Scientist: The target is a bacterial DUF4314 domain-containing protein.

Target sequence: MSNKTSKFRPGDIVRVLNGVRDPDFQANIGGWSGKVEEVDLIEDGSWLYTIVWDQDTLSVAGDDYESECERNNLDFERIYLEEKDLELIIISGSDNNDSFLA

Starting minibinder: MKNYVYPRDELILVLRLRNATRGWYKRYVRENGEGFSEEFKELAYELLEEFLEENGVSEREDIRELLYEVLEEVFERIKEEEAQ

The two are predicted to dock like this:
């Protein structure tokens, strides 16, 4: 709870903020969503999140995104993003989830 | 380093390598029609050396050790996924 508690936890469903681009080849990924798979603390106190895209996102990304990932030798099902690039998708009854925005 | 906290640049390398290794594997399977193999591992070690050079960390023995471990972890994950 105190220091060093990440804003998002494994299993949380998050959405990528508008304007965010894929860190490897700069595709627009704003609005995409997925499940947090891993949370890693950086020495400077910030957090990095591994996100597995949900099926709706993979459908929207389509063959163009998959082809671009293949062209760059990347797995299209996963991405890593910084805490500032993400927002928690609010779940009904979420009063105990008061950090859904950075 | 090994106790859950990384400098930013190290963690980014770890995450990039995890994703790249899976991409290398998907390409390998597509080109060869085969799953995980010693041949793939040999290719991946060569690609890791290129990865180290591209990221300017070839001379960092601590980073090399870390990234070899990461590569081995991804190998095990891929093998588990294929074994179902």

Every structure and binding effect discussed here is a computed prediction, not a measurement.

What does Y6->I do, in the binder's N-terminal loop?

Colleague: It scores level with the starting design, which remains the baseline. Both residues hydrogen-bond to target E43 backbone to backbone, which needs no particular side chain. Contacts shift elsewhere, to no net effect.

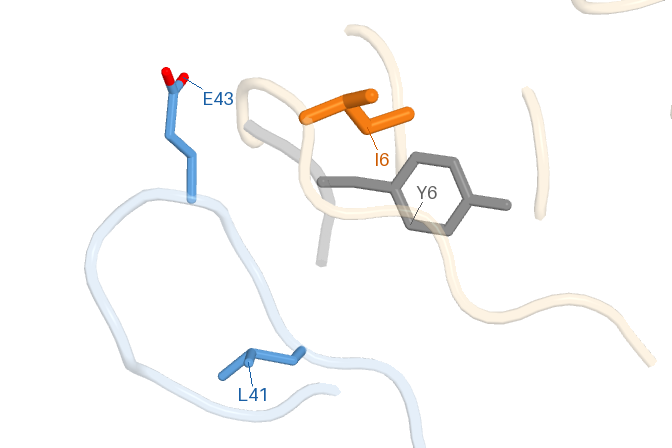
Y6->I near target L41 and E43, with the old side chain gray, the new one orange and target residues blue. These views use one predicted model apiece and draw its polar contacts as dashes; some don't hold up in repeat predictions, and the text doesn't count them.

Scientist: And V5->I, next door?

Colleague: Predicted affinity is essentially unchanged, so valine stays. Either side chain rests against target E43, and the extra carbon finds no new partner.

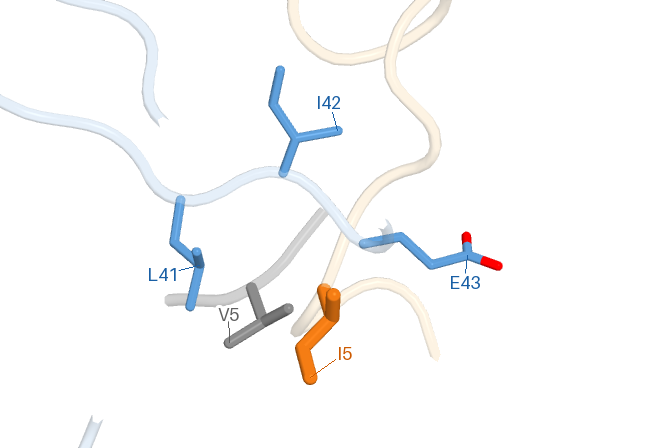
V5->I with target L41, I42 and E43.

Scientist: What about G23->F, in the binder's first helix?

Colleague: It is predicted to stabilize the complex and becomes the baseline. Glycine only grazes target N73, L74 and D75, whereas phenylalanine lies against them and reaches E70. Binder W24 and R27 lose touch with N73, but filling the space beside this target loop probably outweighs that.

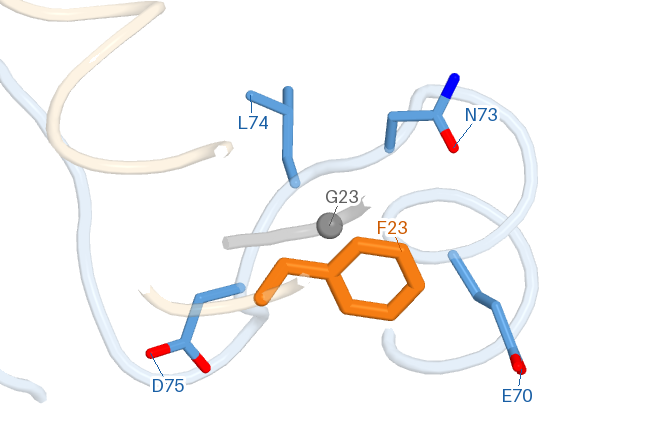
G23->F with target E70, N73, L74 and D75.

Scientist: Suppose that position then goes F23->P?

Colleague: The mutant scores below the baseline, so phenylalanine stays. Proline merely brushes target L74, and binder N19 and R18 lose contacts too. Losing the ring probably hurts, and proline, lacking a backbone NH, may also distort the helix.

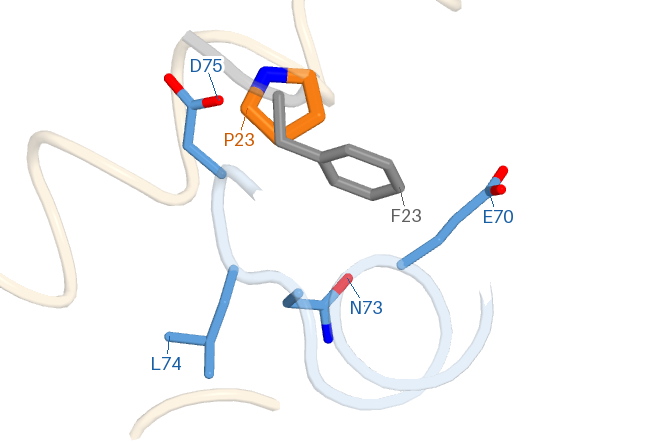
F23->P with target E70, N73, L74 and D75.

Scientist: Back in the loop, how does Y6->L fare?

Colleague: It is superior by the score and is carried forward. The backbone hydrogen bond to target E43 persists, while binder V5 loses contact with target L41 and I42. These contacts don't explain the gain, or why leucine differs from isoleucine.

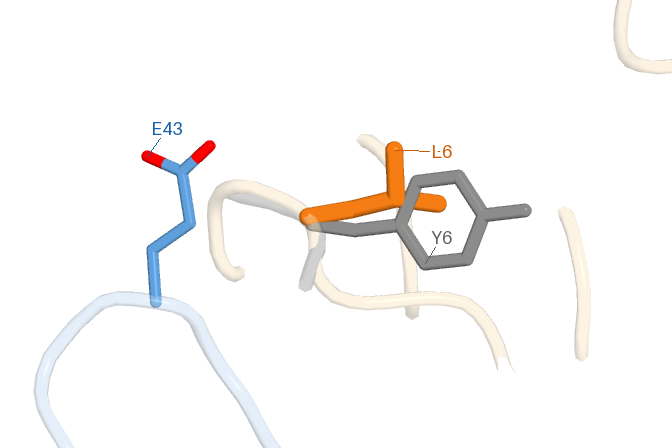
Y6->L with target E43.

Scientist: What happens with N19->L, in the first helix?

Colleague: Predicted affinity increases, and this mutant takes over as baseline. Asparagine hydrogen-bonds to the backbone of target D75 and R78. Leucine has no polar group to offer, but it nestles against target L74, R78 and I79, and its backbone bonds to that of D75. Burying a nonpolar side chain here seems worth more than the amide's bonds.

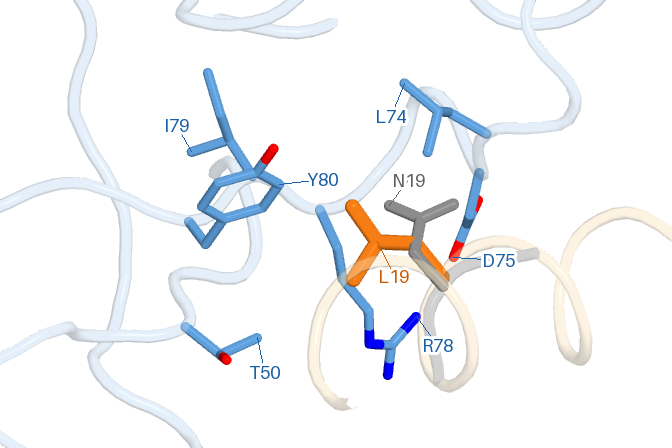
N19->L with target T50, L74, D75, R78, I79 and Y80.

Scientist: And K26->R, farther along that helix?

Colleague: The predicted effect is neutral, and lysine is retained. Both form salt bridges with target D75 and E77. Arginine adds contact with target F76 and E77 but approaches the positive R78, so gain and cost may cancel.

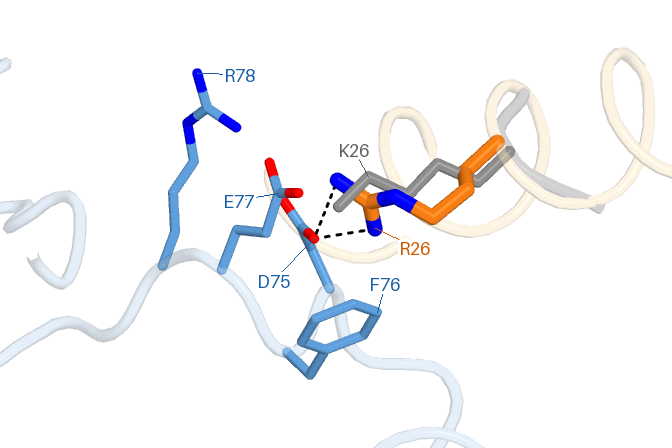
K26->R with target D75, F76, E77 and R78.

Scientist: What if R22->Y, in the same helix, accompanies K26->R?

Colleague: The pair is predicted to destabilize the complex, and neither is kept. Tyrosine preserves the contact with target D75 and R78 and removes a positive charge beside R78. Binder R26 bridges to D75 and touches target F76, but the E77 bridge is gone. Since K26->R alone is neutral, the cause could be the tyrosine or the combination.

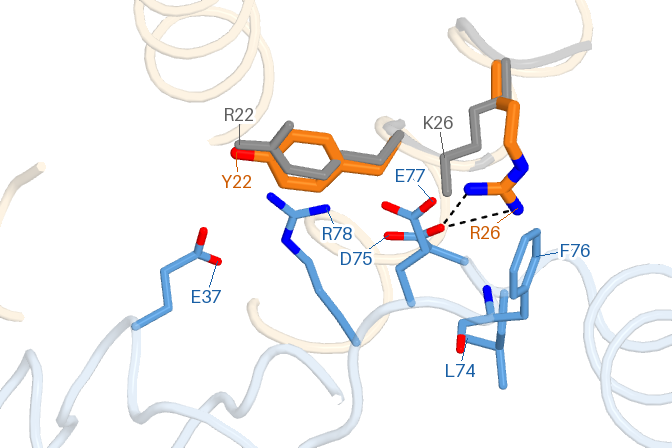
R22->Y and K26->R with target E37, L74, D75, F76, E77 and R78.

Scientist: How about L15->A in the first helix, together with E73->Y in the third?

Colleague: That mutant scores above the baseline, and both mutations go forward. Alanine keeps leucine's contact with target Y80 but no longer reaches L48. Binder E73 has no steady partner, while the tyrosine lies against target E38 and hydrogen-bonds to it. A smaller residue might let the helix settle, or removing an acid might suit this acidic surface, but neither mutation can be credited alone.

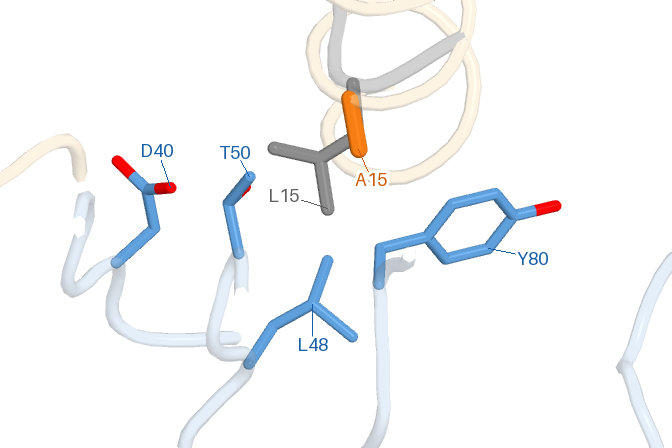
L15->A with target D40, L48, T50 and Y80.

Scientist: What comes of L11->A, one helical turn earlier?

Colleague: It scores about the same, so leucine stays. Leucine sits against target D40, I42 and L48, while alanine only skims the latter two. Contacts gained by binder V5, R8 and F23 may compensate.

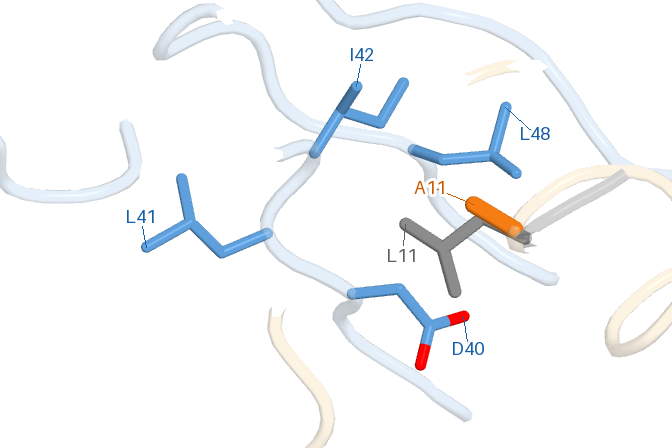
L11->A with target D40, L41, I42 and L48.

Scientist: And R22->Y by itself?

Colleague: Predicted affinity hardly moves, and arginine remains. In this baseline, arginine forms a salt bridge with target E37 but also sits near the like-charged R78. Tyrosine gives up both the attraction and the repulsion while still touching target D75 and R78, plausibly an even trade.

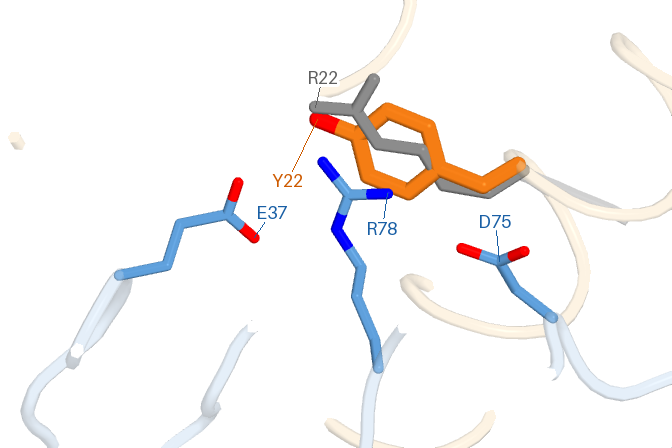
R22->Y with target E37, D75 and R78.

Scientist: What does L19->H do?

Colleague: Predicted affinity decreases sharply, so the baseline keeps leucine. Histidine retains the backbone bond to target D75 and the contacts with R78 and I79, even adding T50 and Y80. Touching more residues need not help: burying a polar ring without a hydrogen-bond partner is probably costly.

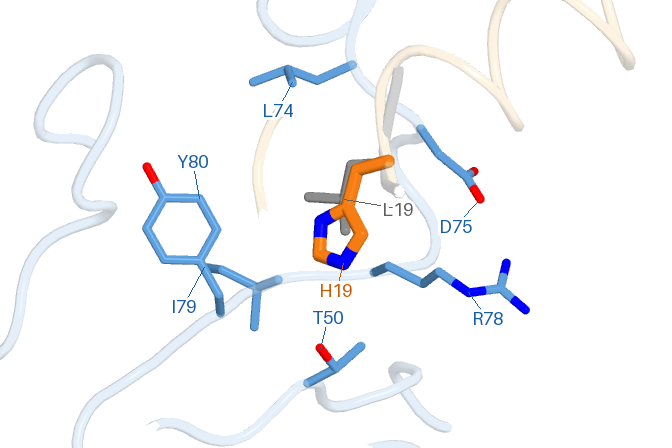
L19->H with target T50, L74, D75, R78, I79 and Y80.

Scientist: And L19->N combined with R22->Y?

Colleague: This mutant is inferior by the score and is set aside. Asparagine regains its bonds to the backbone of target D75 and R78 but leaves I79, and tyrosine lacks the bridge to target E37. Binder Y4 and L6 also lose their backbone bonds to target L41. With R22->Y neutral on this baseline, suspicion falls on position 19.

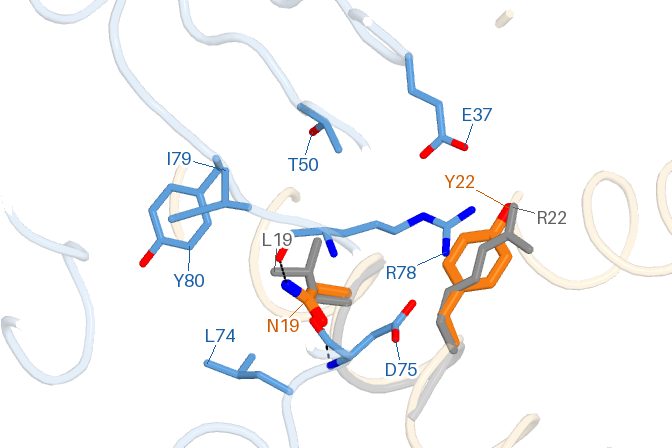
L19->N and R22->Y with target E37, T50, L74, D75, R78, I79 and Y80.

Scientist: What about R18->L, also in the first helix?

Colleague: The predicted effect is strongly negative, and arginine stays. It lies against target E38 and forms a salt bridge with D40, whereas leucine just grazes T50. The loop's backbone bonds to target L41 go as well, as does binder L19's contact with I79. This acidic strand appears to need a long, positive partner.

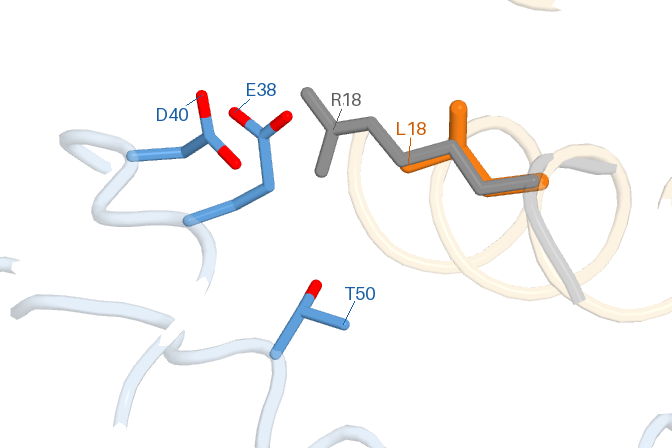
R18->L with target E38, D40 and T50.

Scientist: How does L19->N do alone?

Colleague: It scores below the baseline, which is left unchanged. Asparagine again trades nonpolar contact with target R78 and I79 for backbone-directed hydrogen bonds and contact with L74 and D75, and the loop's bonds to target L41 disappear. So this mutation lowers predicted affinity without R22->Y, consistent with a nonpolar preference here.

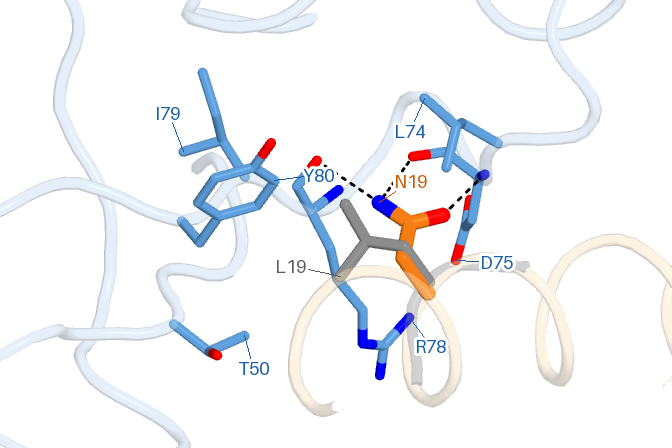
L19->N with target T50, L74, D75, R78, I79 and Y80.

Scientist: And R16->Q, on the same helix?

Colleague: The two are comparable by the score, so arginine is kept. Glutamine replaces the salt bridge to target D24 with hydrogen bonds to D24 and Y80, and still leans on Y80. A neutral polar group apparently serves as well as a charge.

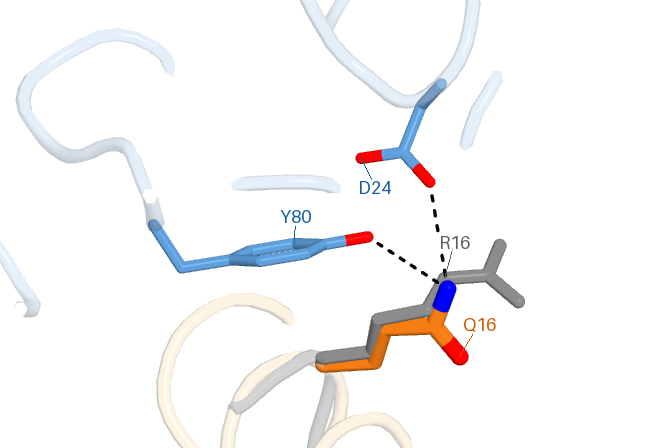
R16->Q with target D24 and Y80.

Scientist: In the binder's third helix, what does Y73->L do?

Colleague: It is predicted to leave the complex about as stable, and tyrosine stays. Leucine loses the hydrogen bond and contact with target E38, while binder R18 gains a salt bridge to it. Tyrosine's contacts therefore look dispensable. That leaves open whether the earlier gain comes from L15->A, from removing the glutamate, or from both.

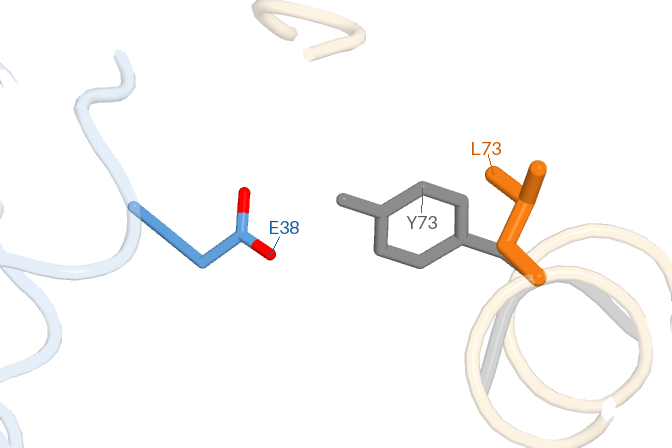
Y73->L with target E38.

Scientist: What about R22->K?

Colleague: Predicted affinity decreases, so arginine is retained. Lysine still touches target D75 and R78 but misses the bridge to E37. Tyrosine misses it too without penalty, so the likelier problem is keeping a positive charge near R78 with no attraction to offset it.

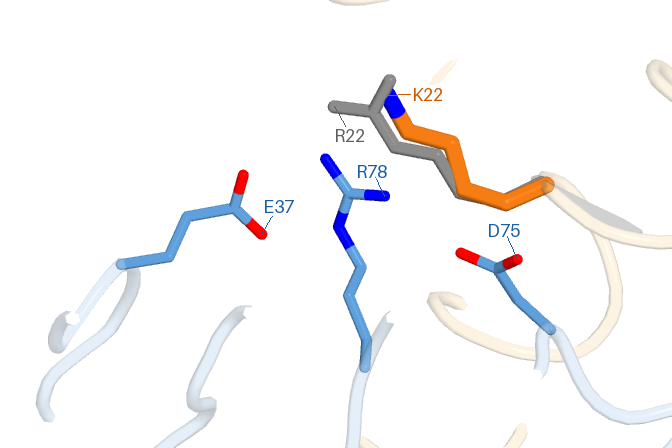
R22->K with target E37, D75 and R78.

Scientist: Which design comes out best overall?

Colleague: The one carrying Y6->L, L15->A, N19->L, G23->F and E73->Y. It scores far above the start, and its interface is predicted with confidence.

Final sequence: MKNYVLPRDELILVARLRLATRFWYKRYVRENGEGFSEEFKELAYELLEEFLEENGVSEREDIRELLYEVLEYVFERIKEEEAQ

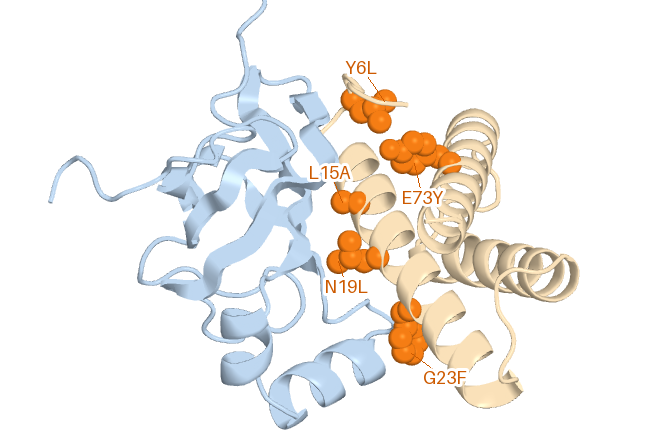
The final complex, with the target pale blue, the binder pale orange and side chains that differ from the start as orange spheres.

Scientist: So what does this target want from a binder?

Colleague: The predictions favor a helix that combines nonpolar contacts with positive charges facing the target's acids. The clearest preferences are arginine at binder position 18 against target E38 and D40, leucine at 19 against R78 and I79, and a bulky ring such as phenylalanine at 23 against E70, N73 and L74. The N-terminal loop bonds through its backbone to target L41 and E43, with leucine favored at 6.

Around these, binder R8 bridges to target D44 and E82, R30 to E70 and R77 to E38, though no mutation probes them. Position 26 accepts lysine or arginine, 22 arginine or tyrosine, and 16 arginine or glutamine. Positions 5, 11 and 73 tolerate the changes tried, and alanine suffices at 15.

The predictions argue against leucine at 18, polar residues at 19, especially histidine, proline at 23, lysine at 22, and pairing tyrosine at 22 with arginine at 26.